# Nanobody edits against ferrous iron transport protein A

The starting design was a 126-residue nanobody (VHH), set against ferrous iron transport protein A from a Gammaproteobacteria bacterium. All structures and binding outcomes here were computed, and none was measured.

Target sequence: MISLSMIKQGESARIIRYKSHPPHAHQLQSLGLVPGTVVSIHRVAPLGDPIHLKLRDYDLCLRRDDLECISVAQITR

Starting nanobody: QVQLQESGGGLVQAGGSLRLSCAASERTLSNYAIGWFRQGPGKEREFAAAIAWSTGSTYYADSVKGRFTISRDNDKNTVYLQMNSLKPDDTAVYYCAAGRSAGSVIPLNPSGYPYWGQGTQVTVSS

The predicted pose of the binder on its target:
Amino acid sequence: MISLSMIKQGESARIIRYKSHPPHAHQLQSLGLVPGTVVSIHRVAPLGDPIHLKLRDYDLCLRRDDLECISVAQITR
Amino acid sequence: QVQLQESGGGLVQAGGSLRLSCAASERTLSNYAIGWFRQGPGKEREFAAAIAWSTGSTYYADSVKGRFTISRDNDKNTVYLQMNSLKPDDTAVYYCAAGRSAGSVIPLNPSGYPYWGQGTQVTVSS
Repeated sequence: MISLSMIKQGESARIIRYKSHPPHAHQLQSLGLVPGTVVSIHRVAPLGDPIHLKLRDYDLCLRRDDLECISVAQITR
Repeated sequence: QVQLQESGGGLVQAGGSLRLSCAASERTLSNYAIGWFRQGPGKEREFAAAIAWSTGSTYYADSVKGRFTISRDNDKNTVYLQMNSLKPDDTAVYYCAAGRSAGSVIPLNPSGYPYWGQGTQVTVSS
């Protein structure tokens, strides 16, 4: 089990839980990053940030550090 | 509930500049991204640029990167879109929108933005 911040471009993962609750954690959950959700890393910019993240019906741009609080199970193809 | 009012649209020659403004209601914006979407003739509404209010983080669509600059004024609860080197393809109705943002998170789809202004027309002539 690894942090969502470690998932590479083109890969997917299922959210397992939040490891910590920084001030933004509730907001991420309200935006759809909740346990059980599958997320994909669509694109990582050349310098490593920002990250374009895809959920089923929703796209987000955010920084890698915003994802460190989220534990995931990587989904192999 | 966030109320948004755009201004600054108009007619401009190709290569010219415009600055759009989006004034938000007097609520705190710290949990919001404020962004600009545009809808050209016969096209779907598309993301152009946004700023996460609390962190100042910005994101730009590839089609406008380097030409458009988004900024905010905390004292006026206002976001600006400075549009330089305008092209005829930039002709569109520009909508200001507000959606929830966690830190530097910026929604990229219209569905991520529950609050919308009425739109302002930008027309770029050749």

Numbering runs sequentially along each chain, without an antibody scheme. The binder's CDR3 lay along a target strand, with I106 and L108 forming backbone hydrogen bonds to target C61 and D59. Nearby, binder A102 met the helical target residues H24 and Q27. Binder Y59 in CDR2 hydrogen-bonded to target R43, which also formed a salt bridge with the binder's framework residue D62.

## S104P

Compared with the starting design, S104P was predicted to reduce affinity. The CDR3 serine had rested against target R63, whereas proline lay against target D66. Proline restricts the backbone and cannot donate hydrogen bonds, which may have suited this version of the loop poorly.

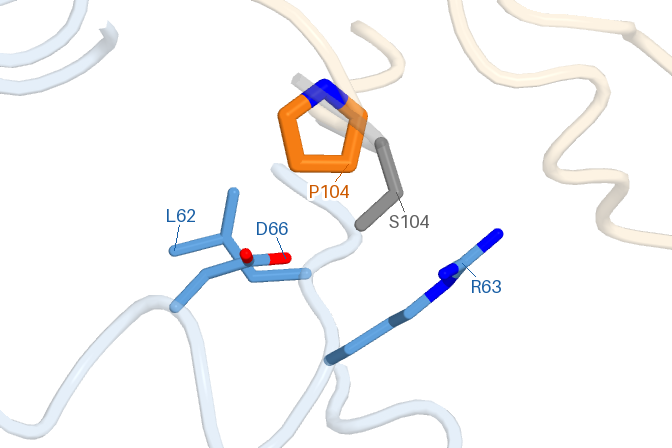
S104P beside target L62, R63 and D66, with the old side chain gray, the new one orange and target residues blue. Only one of the repeated predictions is pictured each time, with dashes for its possible hydrogen bonds; the text follows the consensus of the predictions, so the two can differ.

## S104K

Carrying S104K, the binder was expected to attach far less firmly. The mutant could not be placed reliably on the target. A long, positive lysine may be crowded or repelled where the small serine had met target R63.

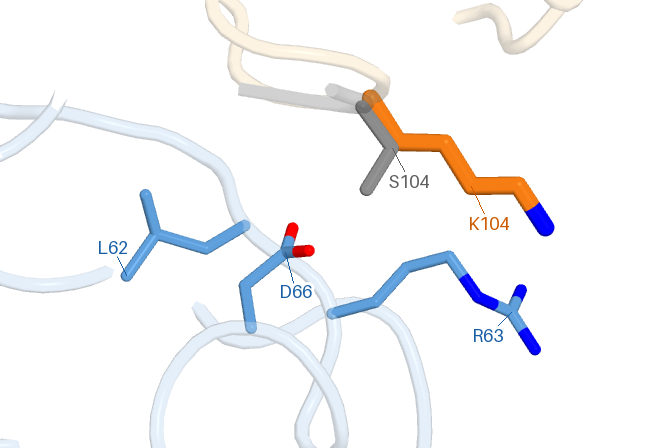
S104K with target L62, R63 and D66.

## R100I

The R100I mutant showed essentially unchanged predicted binding. This CDR3 arginine had no consistent target contact, and isoleucine only grazed target L31, apparently too little to matter. The edit was not kept.

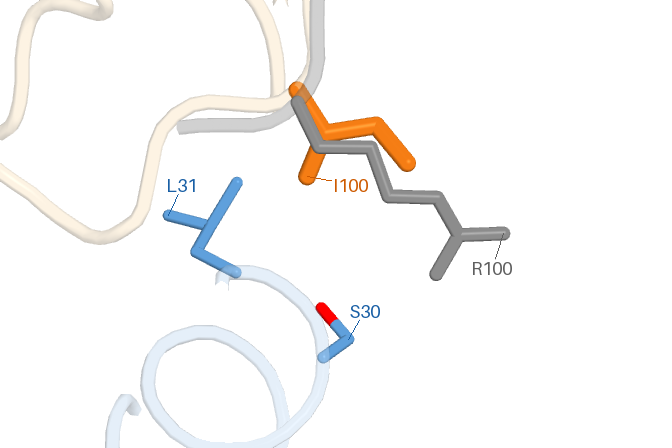
R100I with target S30 and L31.

## V105I

V105I was predicted to enhance affinity, and this mutant became the best design so far. In CDR3, valine had contacted target L62, while isoleucine reached Q27 and L28 on the target helix. Its extra carbon probably filled the largely hydrophobic space between helix and strand more fully.

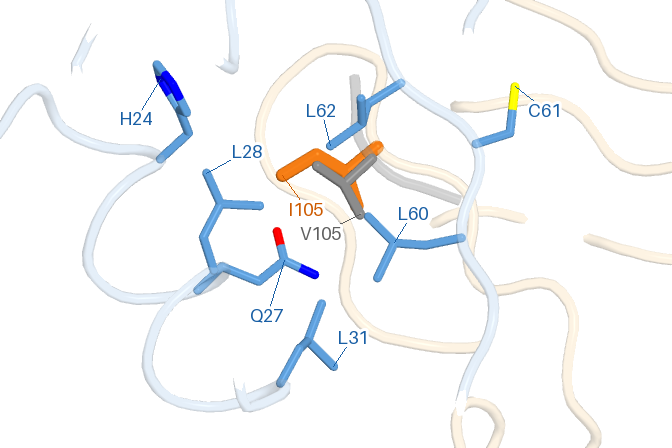
V105I among target H24, Q27, L28, L31, L60, C61 and L62.

## S101K and S104R

With S101K and S104R, the binder was expected to attach far less firmly than the best design so far. The two CDR3 serines had brushed target Q27 and rested on target R63, respectively, but the mutant had no dependable placement. Neither edit was isolated, although the result echoed S104K in putting a long positive side chain near R63.

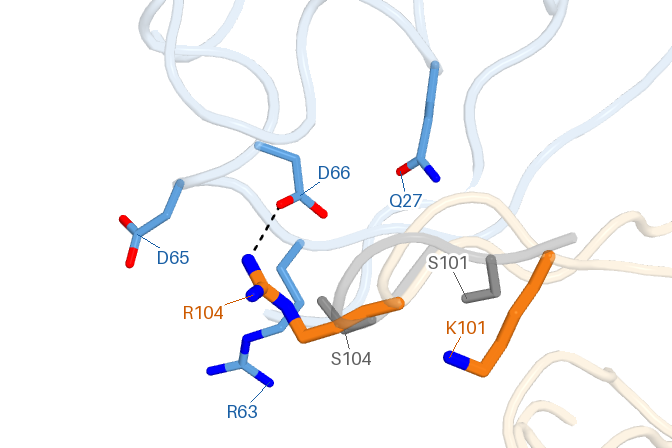
S101K and S104R with target Q27, R63, D65 and D66.

## N109T

The N109T mutant showed reduced predicted binding. Threonine kept this CDR3 position's hydrogen bond to the target D59 backbone, but leaned on D59 instead of target Y58. Binder S111 gained a hydrogen bond to the target D57 backbone, while binder I105 lost contact with target Q27. The shorter, branched side chain may have seated the loop less well.

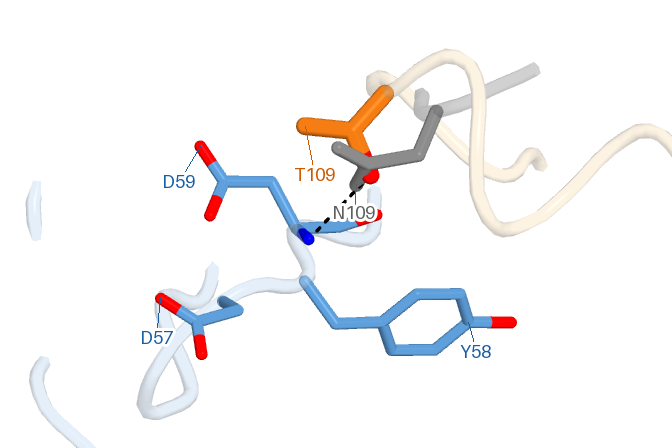
N109T with target D57, Y58 and D59.

## G99V, S101T and I106M

Together, the CDR3 edits G99V, S101T and I106M were predicted to enhance affinity, and all were carried forward. T101 hydrogen-bonded to target Q27, which serine had only brushed. M106 kept the backbone bond to target C61 and added side-chain contact with it. Position 99 had no lasting target contact before or after, and binder A102 stopped resting against Q27. The new contacts could explain the gain, but no single edit could be credited.

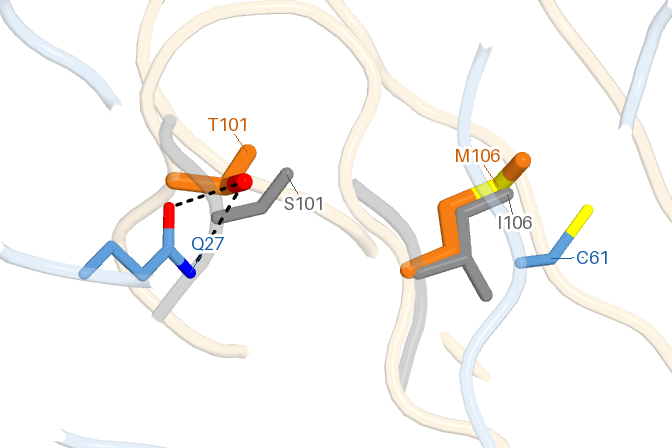
I106M and S101T with target Q27 and C61.

## T58Y and S104P

Carrying T58Y and S104P, the binder was expected to attach about as firmly as the best design so far, and neither edit was kept. Binder position 58 in CDR2 only skimmed target P50 with either side chain. Proline stayed against target R63 but lacked the hydrogen bond that S104 now made to target D66. Binder M106 gained contact with P50, while T101 lost its bond to target Q27 and I105 drew away from target Q27 and L62.

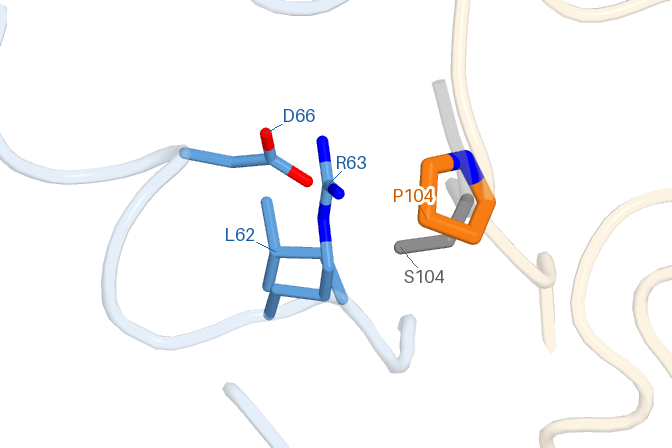
S104P from the double mutant, with target L62, R63 and D66.

## S104P in the updated loop

The mutant with S104P alone showed roughly unchanged predicted binding and was set aside. Again, the bond to target D66 went and binder M106 reached target P50. Binder T101 touched target Q27 without a hydrogen bond, and I105 lost that contact. The matching outcomes suggested that T58Y had added little. Proline had been harmful in the starting design, so its cost seemed to depend on the surrounding loop.

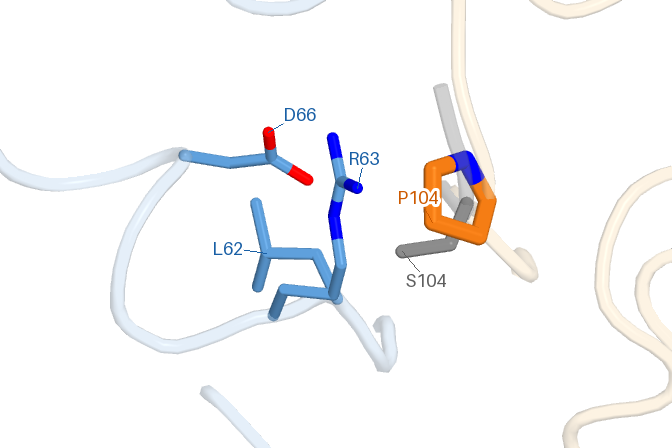
S104P with target L62, R63 and D66.

## S57M and R100K

S57M with R100K was predicted to enhance affinity, and both edits joined the best design so far. Binder S57 in CDR2 had made no consistent contact, whereas methionine spread across target P50, C61, L62 and R63. Position 100 by now hydrogen-bonded to target Q27 through its backbone, and lysine preserved this, though binder S104 lost its bond to target D66. Burial of the flexible, nonpolar methionine was a plausible source of the gain, but the edits were not tested separately.

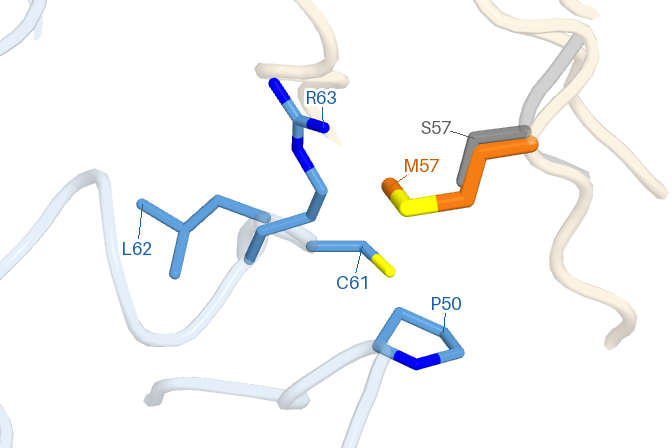
S57M with target P50, C61, L62 and R63.

## L108Y

With L108Y in CDR3, the binder was expected to attach less firmly. Leucine had nestled among target H52, D59, L60 and C61. Tyrosine kept H52, D59 and the backbone bond, but lost L60 and C61, suggesting that the ring fitted poorly. Binder M57 traded target L62 for D49. New contacts from binder S104 to target R63 and binder M106 to target P50 did not make up the difference.

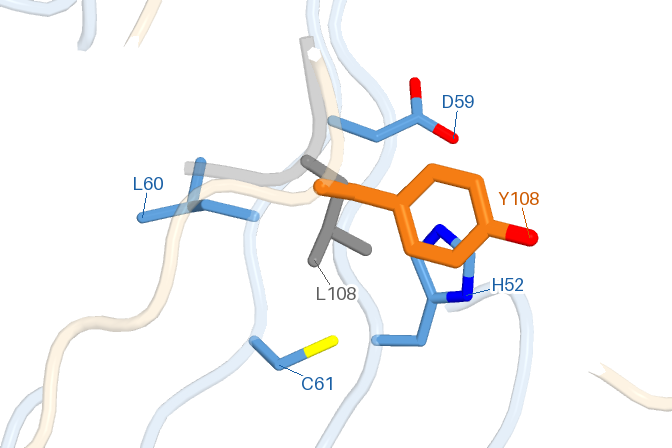
L108Y with target H52, D59, L60 and C61.

## Y59L, I105L and G112E

The mutant combining Y59L, I105L and G112E showed greatly reduced predicted binding, and its position on the target was uncertain. Binder Y59 had hydrogen-bonded to target R43 and H52, which a leucine side chain cannot do. I105 had fitted against target H24, Q27, L28 and L62, and leucine branches differently. G112E added bulk and charge where the CDR3 glycine had grazed target Y58. Any of these could have contributed.

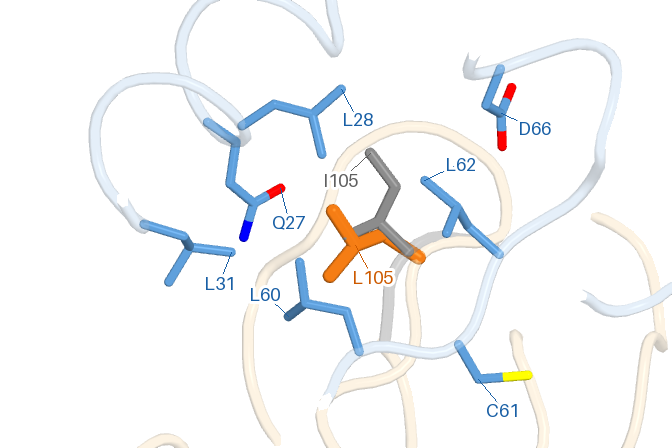
I105L with target Q27, L28, L31, L60, C61, L62 and D66.

## T55Y

T55Y was predicted to roughly preserve affinity and was not retained. The CDR2 threonine had only skimmed target R63, while tyrosine lay against it and formed a hydrogen bond. Binder S104 also gained bonds to target D66 and the R63 backbone. These polar contacts may have done little more than replace bonds to water.

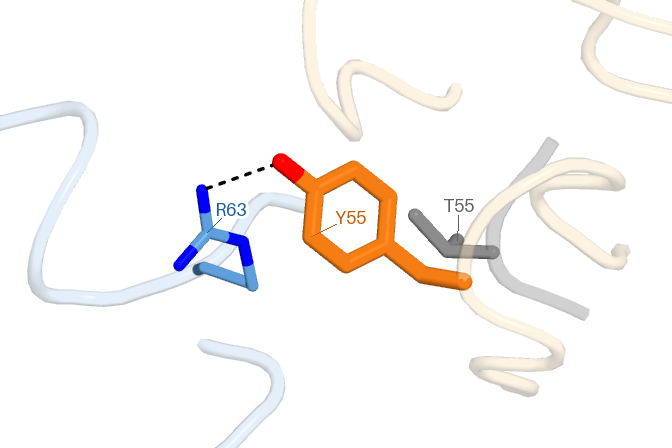
T55Y with target R63.

## A33S

Carrying A33S, the binder was expected to attach more firmly, and the edit was kept. Neither residue at this CDR1 position made steady contact with the target. Binder A102 gained contact with target P23 and lost its backbone bond to target Q27. The contacts did not clearly explain the gain, which may have come from an indirect adjustment of CDR3.

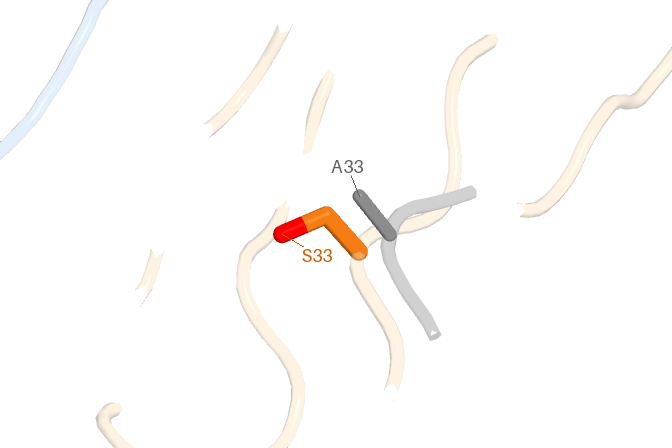
A33S, with no target residue close enough to be drawn.

## G103A

The G103A mutant showed about the same predicted binding as the best design so far, which stayed in place. The CDR3 glycine had lightly touched target H24 and D66, and alanine settled against H24. The added methyl group seemed to fit without offering a clear benefit.

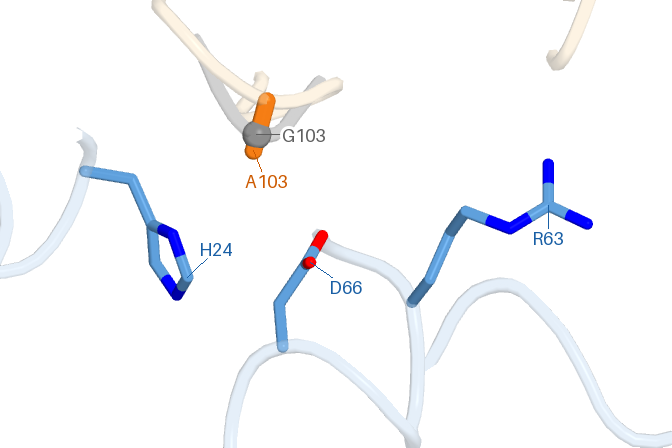
G103A with target H24, R63 and D66.

## L108W

L108W was predicted to reduce affinity sharply. No trustworthy complex emerged to replace leucine's fit against target H52, D59, L60 and C61. Taken with L108Y, this suggested a site too tight for aromatic rings, with the larger ring costing more.

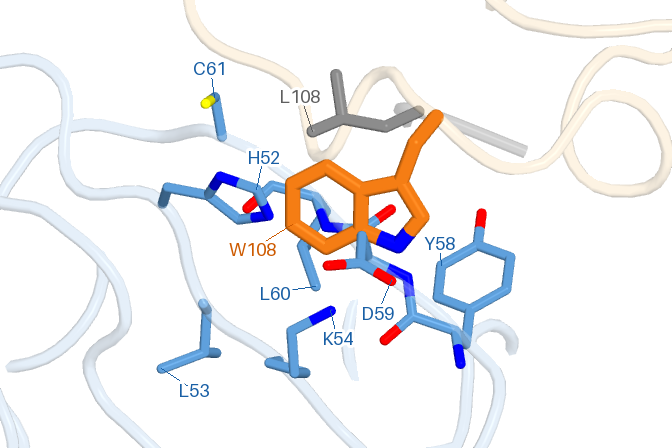
L108W laid onto the earlier design's pose, with target H52, L53, K54, Y58, D59, L60 and C61.

## T101Y

With T101Y, the binder was expected to attach less firmly. Threonine had hydrogen-bonded to target Q27, which tyrosine only brushed, although binder A102 regained its backbone bond there. A short side chain probably places its hydroxyl better for Q27 than a long aromatic one does.

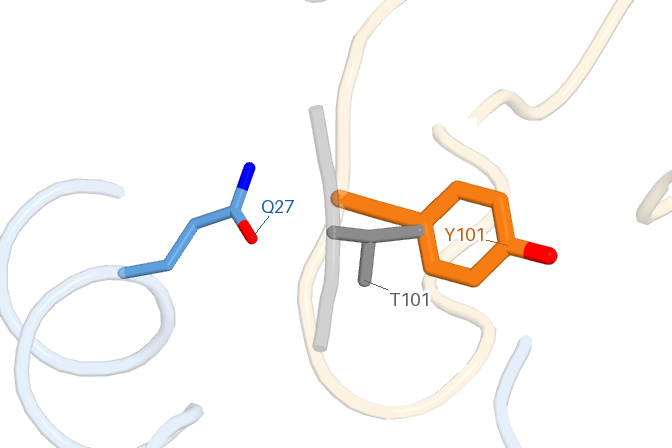
T101Y with target Q27.

## The final design

The best design overall carried A33S, S57M, G99V, R100K, S101T, V105I and I106M. It was predicted to bind far better than the start, and its interface was modelled with confidence.

Final nanobody: QVQLQESGGGLVQAGGSLRLSCAASERTLSNYSIGWFRQGPGKEREFAAAIAWSTGMTYYADSVKGRFTISRDNDKNTVYLQMNSLKPDDTAVYYCAAVKTAGSIMPLNPSGYPYWGQGTQVTVSS

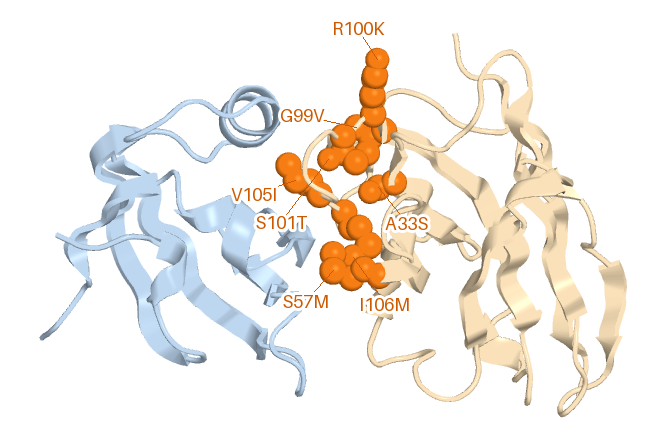
The final complex, with the target pale blue, the binder pale orange and side chains that differ from the start as orange spheres.

## What the target wants from a binder

The predictions favored a CDR3 paired with the target strand, through backbone bonds from binder positions 106 and 108 to target C61 and D59. Fitted aliphatic side chains suited this region: leucine at 108, and isoleucine at 105 against target Q27, L28 and L62. Asparagine was preferred to threonine at 109, where it joined binder P107 against target Y58.

Toward the target helix, the favored design used threonine at 101 to bond with Q27. On the CDR2 side, binder Y59 bonded to target R43 and H52, and framework D62 paired with R43. Methionines at binder 57 and 106 added nonpolar contact, though each arrived with other edits. Serine at 33 was favored without touching the target.

The predictions argued against aromatic rings at binder 108, tyrosine at 101, long positive side chains at 104, and the combination of Y59L, I105L and G112E. Proline at 104 was neutral at best, and extra contacts at 55 or 103 brought no clear predicted gain.